The target is a gamma-glutamylcyclotransferase family protein from Rubinisphaera.

Target sequence: MADATTEYLFVYGTLKRGFCREIALSGQHFVAEVATQPEFHLVDCGSYPGLMRQQPGRSIRGELFAIQPRLWNKLDKIEGTDIGLYRRIPVQLLAPYDNLVVQTYEYLGNPASLRDCGDCWTKQKSG

Starting minibinder sequence: MSREEREEIERAIRELRRQMPEIAEILKELAEQNGGYSEEDMRAFMDNQRDRLMNRLREVMREMQ

The predicted pose of the binder on its target:
Amino acid sequence: MADATTEYLFVYGTLKRGFCREIALSGQHFVAEVATQPEFHLVDCGSYPGLMRQQPGRSIRGELFAIQPRLWNKLDKIEGTDIGLYRRIPVQLLAPYDNLVVQTYEYLGNPASLRDCGDCWTKQKSG
Amino acid sequence: MSREEREEIERAIRELRRQMPEIAEILKELAEQNGGYSEEDMRAFMDNQRDRLMNRLREVMREMQ
């Protein structure tokens, strides 16, 4: 059961269920498979993806989690926000979740020479 | 490359290296709260984390050229 302090996270890469960093969200509530408004692109960084704003962009598929607010500091460390790897940003989702306040992690690296992943990251755990 | 640029790179390297044990401690705390994890799952996480940090380091070094 979600409590009054629940916040929402959109994940699109290795934090998704079945992907190699999923244990970071252990104990948090998976809500649904979702997609963003069409204002992003997804780049292939090798063993992980990067979400970046783009106009014109595409809708990026991923997963919505309801998380405890105290997890944000731990996720920020895991995503390397203090060394400029990712930053936390608001993200607009498609209906029916278009009225939720949701955050995600935007890639801050150089996209030059990186391939486009399309709308969904599919490289799972080493296997 | 100037002395100041070298010192910035060395500082960046030290900071990136310090991140790995901090992240491992975070995962241990989360796992204790949620019934644990396998060593295989921890290794997969940390291998991916190392790739991210190493790629960030390479990018920093490239920017200093």
């Amino acid at each position: 059961m979600a409590d009054a302090t629940t916040e929402y996270l959109f994940v699109y890469g290795t934090l998704k269920r079945g992907f190699c960093r999923e244990i970071a969200l252990s104990g948090q509530h998976f809500v649904a498979e979702v997609a963003t408004q069409p204002e992003f692109h997804l780049v292939d960084c090798g063993s992980y993806p990067g979400l970046m704003r783009q106009q014109p962009g595409r809708s990026i598929r991923g997963e919505l989690f309801a998380i405890q607010p105290r997890l944000w500091n731990k996720l920020d460390k895991i995503e390397g926000t203090d060394i400029g790897l990712y930053r936390r940003i608001p993200v607009q989702l498609l209906a029916p979740y278009d009225n939720l306040v949701v955050q995600t992690y935007e890639y801050l690296g150089n996209p030059a020479s990186l391939r486009d992943c399309g709308d969904c990251w599919t490289k799972q755990k080493s296997g | 490359m100037s002395r100041e640029e070298r010192e910035e790179i060395e500082r960046a390297i030290r900071e990136l290296r310090r991140q790995m044990p901090e992240i491992a401690e975070i995962l241990k705390e989360l796992a204790e709260q949620n019934g644990g994890y396998s060593e295989e799952d921890m290794r997969a996480f940390m291998d991916n984390q190392r790739d991210r940090l190493m790629n960030r380091l390479r990018e920093v070094m490239r920017e200093m050229q």

All structures and binding effects described here were computed, and none was measured.

The first mutant, E15S + L16Y, left predicted binding about the same as in the parent, the best design so far, which was kept. In the binder's first helix, Glu15 had sat near the like-charged target Asp82, whereas serine only grazed target Ile83. Tyr16 packed against Ile83 as leucine had. Removing a likely repulsion was thus not enough in this pairing.

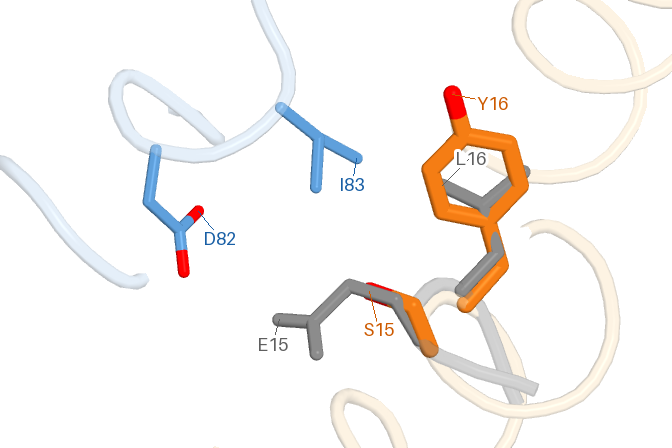
E15S + L16Y near target Asp82 and Ile83, with old side chains in gray, new ones in orange and target residues in blue. Each close-up shows one of several predicted models, with close polar atoms joined by dashes; the text follows the consensus of the predictions, so the two can differ.

R52Y + R56V made the modelled interface deteriorate sharply, leaving no reliable binding pose. In the second helix, Arg52 had formed a salt bridge with target Glu79, hydrogen-bonded to Thr14 and Tyr86, and packed against Arg21, Tyr48 and Leu85. Arg56 had hydrogen-bonded to the backbone of target Ile83. A rigid aromatic ring and a short valine probably could not replace these long, flexible donors.

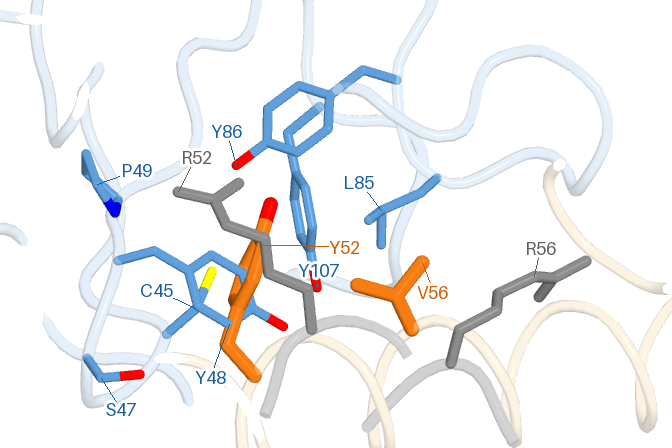
R52Y + R56V overlaid on the parent's pose, near target Tyr48, Leu85 and Tyr86.

N48W + R52Y was also predicted to weaken binding greatly, and the binder could not be placed with confidence. Asn48 had lain against target Cys20 and Arg21 while hydrogen-bonding to Ser47, a polar niche that may be too tight for tryptophan. The shared R52Y cast suspicion on Tyr52, though it was never tested alone.

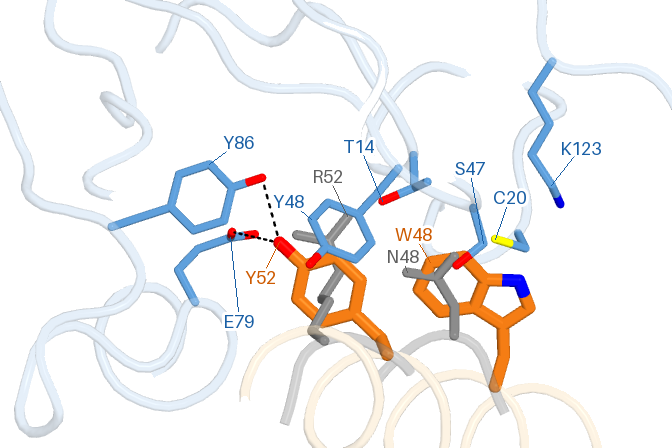
N48W + R52Y near target Cys20, Ser47, Tyr48 and Glu79.

With E15R + E59D the modelled interface improved, and this mutant became the parent. Arg15 packed on target Ile83 and put a positive charge where glutamate had been close to Asp82. The shorter Asp59 lost the hydrogen bond to the backbone of target Asn110. Elsewhere, Tyr37 in the binder's loop gained a hydrogen bond to the backbone of target Ile23 and packed on Ser26. The charge reversal was a plausible contributor, but its effect was not isolated.

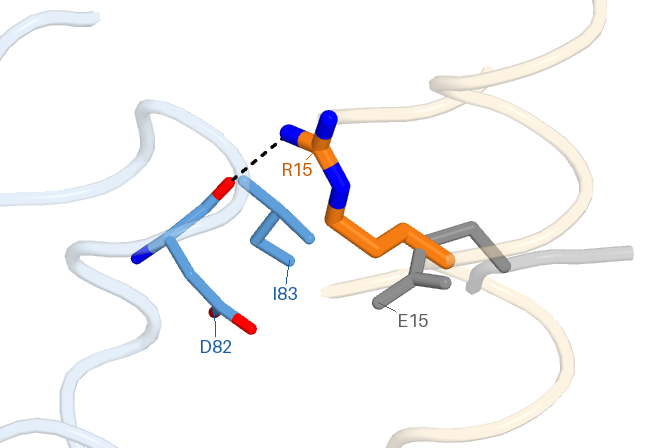
E15R beside target Asp82 and Ile83.

Q19W + L30Y + A44E brought a large predicted loss of binding, with no dependable pose. Gln19 had hydrogen-bonded to target Asp82 and packed on Ile83, Leu30 had rested on target Ala24 and Lys74, and Ala44 had just brushed target Cys20. All three side chains grew at once, and the old contacts did not single out a cause.

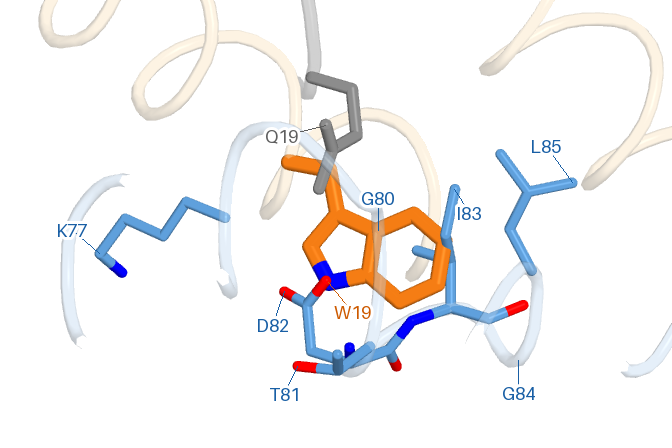
Q19W overlaid on the parent's pose, near target Lys77, Gly80, Asp82 and Ile83.

The modelled interface deteriorated badly with E29L + D41E, which gave no trustworthy pose. Leucine could not keep the salt bridge from Glu29 to target Lys74. Asp41 had packed on target Ile23 and paired with Lys125, and glutamate, though equally charged, may have been too long for that arrangement.

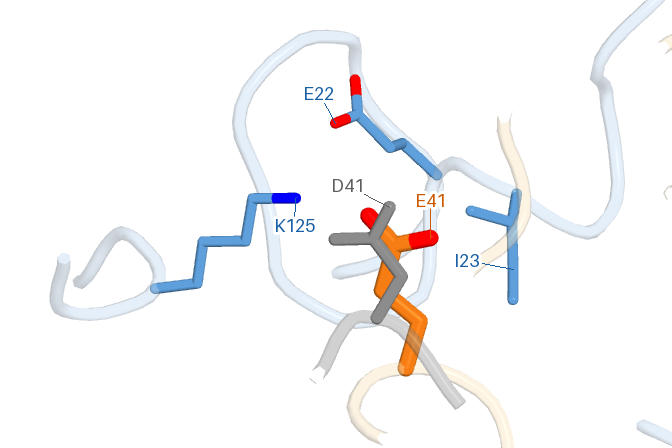
D41E overlaid on the parent's pose, near target Ile23 and Lys125.

E10R + M42L + A44E was predicted to weaken binding severely, and no convincing complex emerged. Glu10 had made no stable contact with the target, while Met42 and Ala44 had only skimmed target Ile23 and Cys20, respectively. Such slight contacts did not explain the loss.

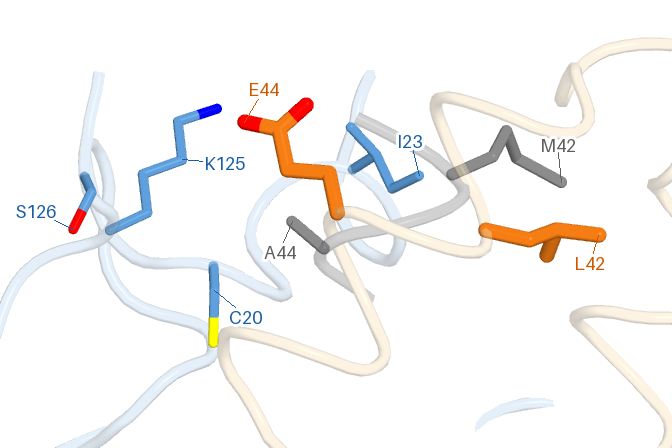
M42L + A44E overlaid on the parent's pose, near target Cys20, Ile23 and Lys125.

L16A + M42Y made little difference to predicted binding, so the parent stayed. Ala16 gave up the packing on target Ile83, and Tyr42 found no steady partner. Binder Asn55 gained a hydrogen bond to the backbone of target Cys45, while binder Tyr37 lost its hold on target Ile23 and Ser26. Having accepted both tyrosine and alanine, position 16 appeared to contribute little.

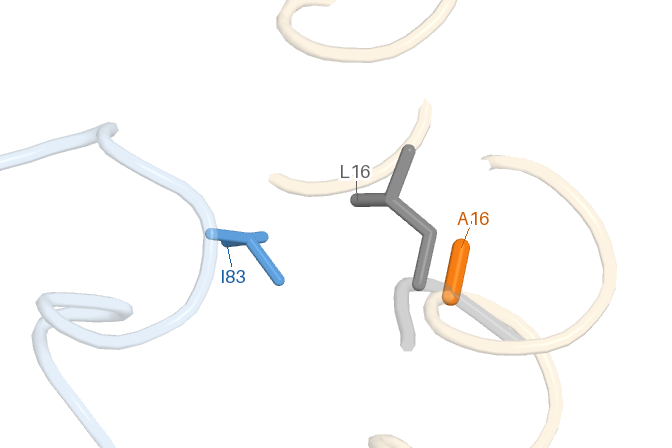
L16A beside target Ile83.

Q19W + N34Y + R52H was predicted to strengthen binding and was carried forward. Trp19 traded the hydrogen bond to target Asp82 for one to the backbone of Lys77, and spread over Gly80, Ile83 and Leu85, a largely nonpolar patch suited to a broad ring. Tyr34 moved from asparagine's contact with target Ser26 to packing on Gly27 and hydrogen-bonding to Gln28.

His52 gave up the salt bridge to target Glu79 but packed among Tyr48, Leu85 and Tyr86, and no longer placed an arginine next to target Arg21. The credit could not be divided among the three. Still, the Glu79 bridge was evidently dispensable here, and Trp19, present in an earlier losing mutant, could be accommodated.

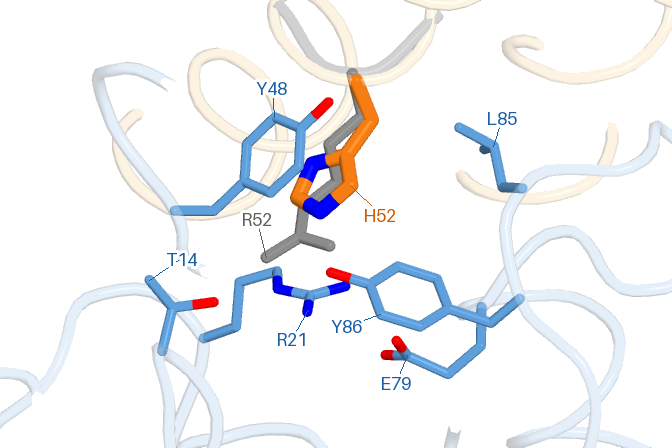
R52H among target Arg21, Tyr48, Glu79, Leu85 and Tyr86.

Under L30I + Y34N + F45E, the modelled interface deteriorated markedly and the binder shifted. Phe45 had covered target Ile23, Ala24, Ile78 and Arg21, whereas glutamate offered only a salt bridge to Arg21. Ile30 packed on target Ile23 instead of Ala24 and Lys74, Asn34 returned to target Ser26, and binder Glu29 lost its bridge to Lys74. Putting a charge into a mostly hydrophobic patch was the likeliest cause.

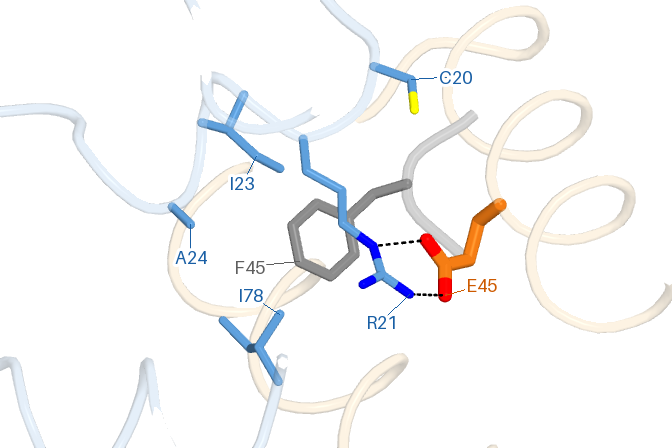
F45E near target Arg21, Ile23, Ala24 and Ile78.

A steep drop in predicted binding followed E22I + Q49G, for which no pose was credible. Glu22 had been near target Asp82, so isoleucine removed a possible repulsion. Gln49, however, had hydrogen-bonded to target Arg21 and the backbone of Ile78. Glycine could do neither and tends to destabilize helices, which may have outweighed any benefit.

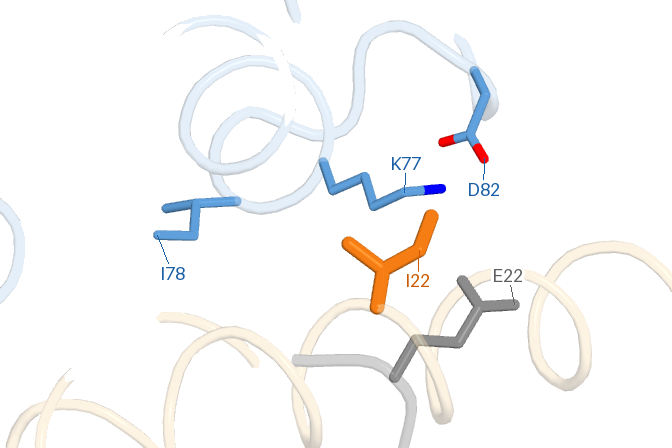
E22I overlaid on the parent's pose, near target Lys77, Ile78 and Asp82.

The modelled interface was essentially unchanged in quality by D59N + R62E, and neither substitution was kept. In this parent Asp59 had hydrogen-bonded to the backbone of target Asn110, while Asn59 merely grazed Gly109 and Asn110. Glu62 lost arginine's faint contact with Asn110. This end of the second helix seemed peripheral.

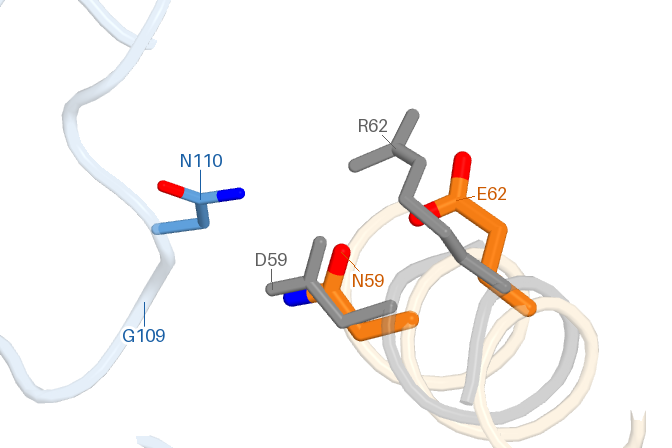
D59N + R62E near target Gly109 and Asn110.

L30Q + Y37R + F45L was predicted to weaken binding drastically, and the pose became uncertain. Leu30, Tyr37 and Phe45 had together covered the surface around target Ile23 and Ala24, with Tyr37 also hydrogen-bonding to the Ile23 backbone. Making two of them polar or charged and shrinking the third probably stripped away too much hydrophobic packing.

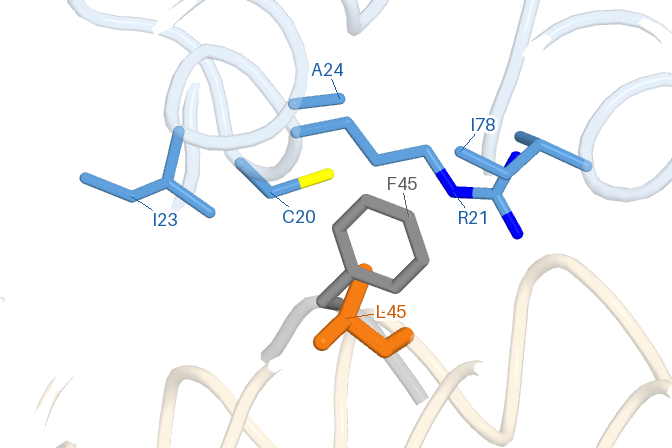
F45L near target Arg21, Ile23, Ala24 and Ile78.

D51A + H52R caused the modelled interface to deteriorate heavily, with no well-defined pose. Asp51 had hydrogen-bonded to target Ser47, and His52 had packed on target Tyr48, Leu85 and Tyr86. Because arginine had served in earlier parents, the loss probably depended on context. Arg52 may have needed the neighboring Asp51 to offset its charge, or competed with Trp19 for room around target Leu85.

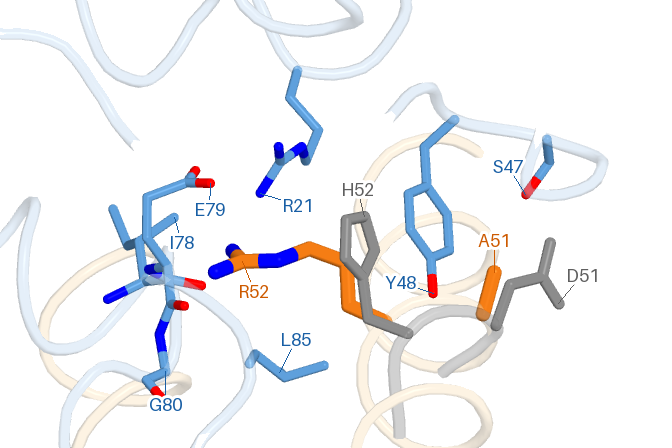
D51A + H52R overlaid on the parent's pose, near target Arg21, Ser47, Tyr48 and Leu85.

Predicted binding weakened greatly with E29H + N48F + R56N, which likewise lacked a reliable pose. Glu29 had paired with target Lys74, Asn48 had hydrogen-bonded to target Arg21 and Ser47, and Arg56 had reached the backbone of target Ile83. Each position had now been changed in two strongly losing mutants, which suggested, without proving, that these polar contacts mattered.

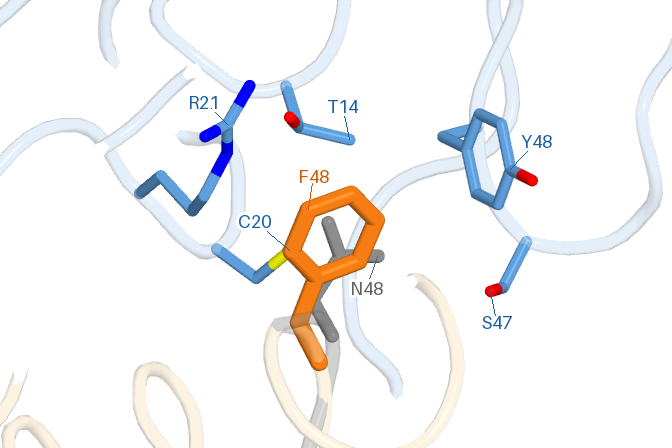
N48F near target Thr14, Cys20, Arg21 and Ser47.

D51A + L53A improved the modelled interface and gave the next parent. Ala51 lost the hydrogen bond to target Ser47, and position 53 had no steady target contact before or after. His52 gained a hydrogen bond to target Tyr86, and binder Glu22 was no longer close to target Asp82. The alanines may have let the helix settle better, although the contacts gave no direct explanation. Asp51 was not needed in this setting, which pointed toward Arg52 in the loss seen with D51A + H52R.

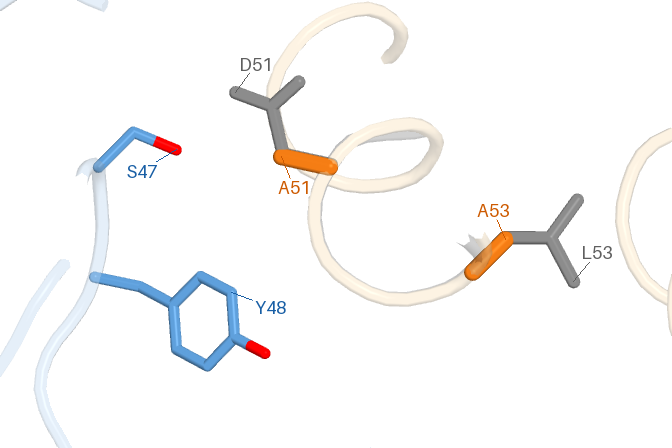
D51A + L53A, with target Ser47 and Tyr48.

L30Y + A44E neither strengthened nor weakened predicted binding appreciably, and the parent was retained. Tyr30 kept the packing on target Ile23 and Ala24, added Lys74, and hydrogen-bonded to the Ala24 backbone. Glu44 reached target Lys125 and Ser126. The extra contacts brought no net gain, perhaps because burying polar groups has a cost. Both substitutions had appeared in a strongly losing mutant, so their effect seemed to depend on the rest of the binder.

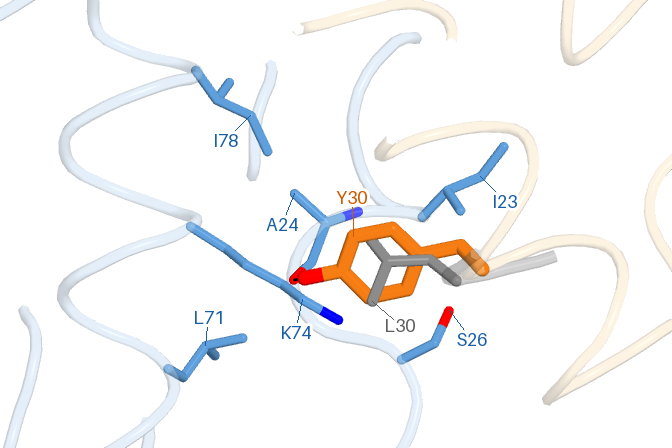
L30Y near target Ile23, Ala24 and Lys74.

With I23F + N55L, the modelled interface deteriorated substantially. The binder's Ile23 had packed on target Lys77 and Ile78, but phenylalanine kept only Ile78, and the adjacent Glu22 lost its salt bridge to Lys77. Leu55 still touched target Cys45 and Tyr48 but could not make asparagine's hydrogen bonds to them. Either an oversized ring or the loss of those polar links could have been responsible.

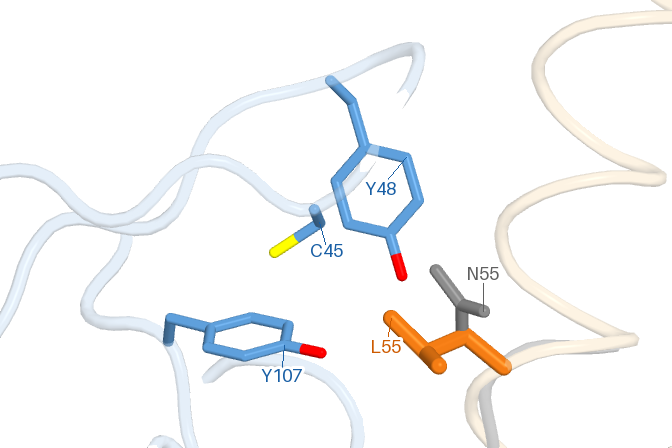
N55L near target Cys45, Tyr48 and Tyr107.

The best design overall carried E15R + Q19W + N34Y + D51A + R52H + L53A + E59D. Its modelled interface was confident and much improved over the start.

Final sequence: MSREEREEIERAIRRLRRWMPEIAEILKELAEQYGGYSEEDMRAFMDNQRAHAMNRLRDVMREMQ

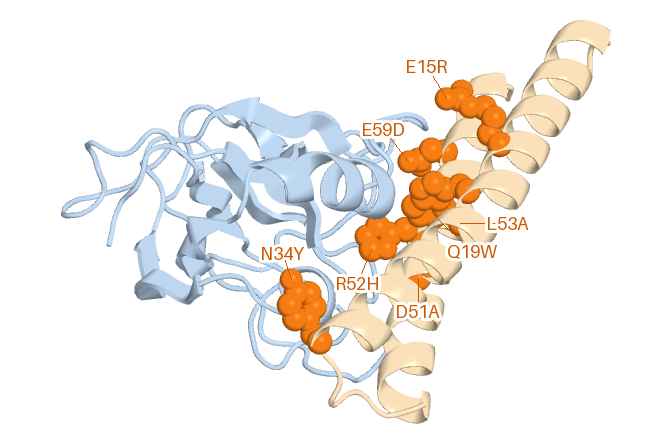
The final complex, with the target in pale blue, the binder in pale orange and side chains that differ from the start as orange spheres.

Although substitutions were only tested in groups, the predictions favored broad hydrophobic cover supported by well-placed polar contacts. Binder Ile23, Ile26 and Phe45 packed around target Ile78, while Leu27, Leu30 and Tyr37 covered target Ile23. Rings suited binder position 19, with tryptophan over target Gly80, Ile83 and Leu85, and position 34, with tyrosine against target Ser26 and Gly27. At position 52, a compact histidine fitted among target Tyr48, Leu85 and Tyr86.

The preferred polar side chains were Asn48 and Gln49 toward target Arg21, Asn55 toward Cys45 and Tyr48, and Arg56 toward the Ile83 backbone. Binder Glu22 and Glu29 complemented target Lys77 and Lys74, and Arg15 lay by Asp82. Positions 16 and 62 appeared permissive, and alanine served at 51 and 53.

The predictions disfavored mutants with large aromatics at binder positions 23 or 48, tyrosine at 52 or arginine there alongside Ala51 and Trp19, a smaller or charged residue at 45, or glycine at 49. Those that removed the acid at 29 or the hydrogen-bonding side chains at 55 and 56 also fared poorly.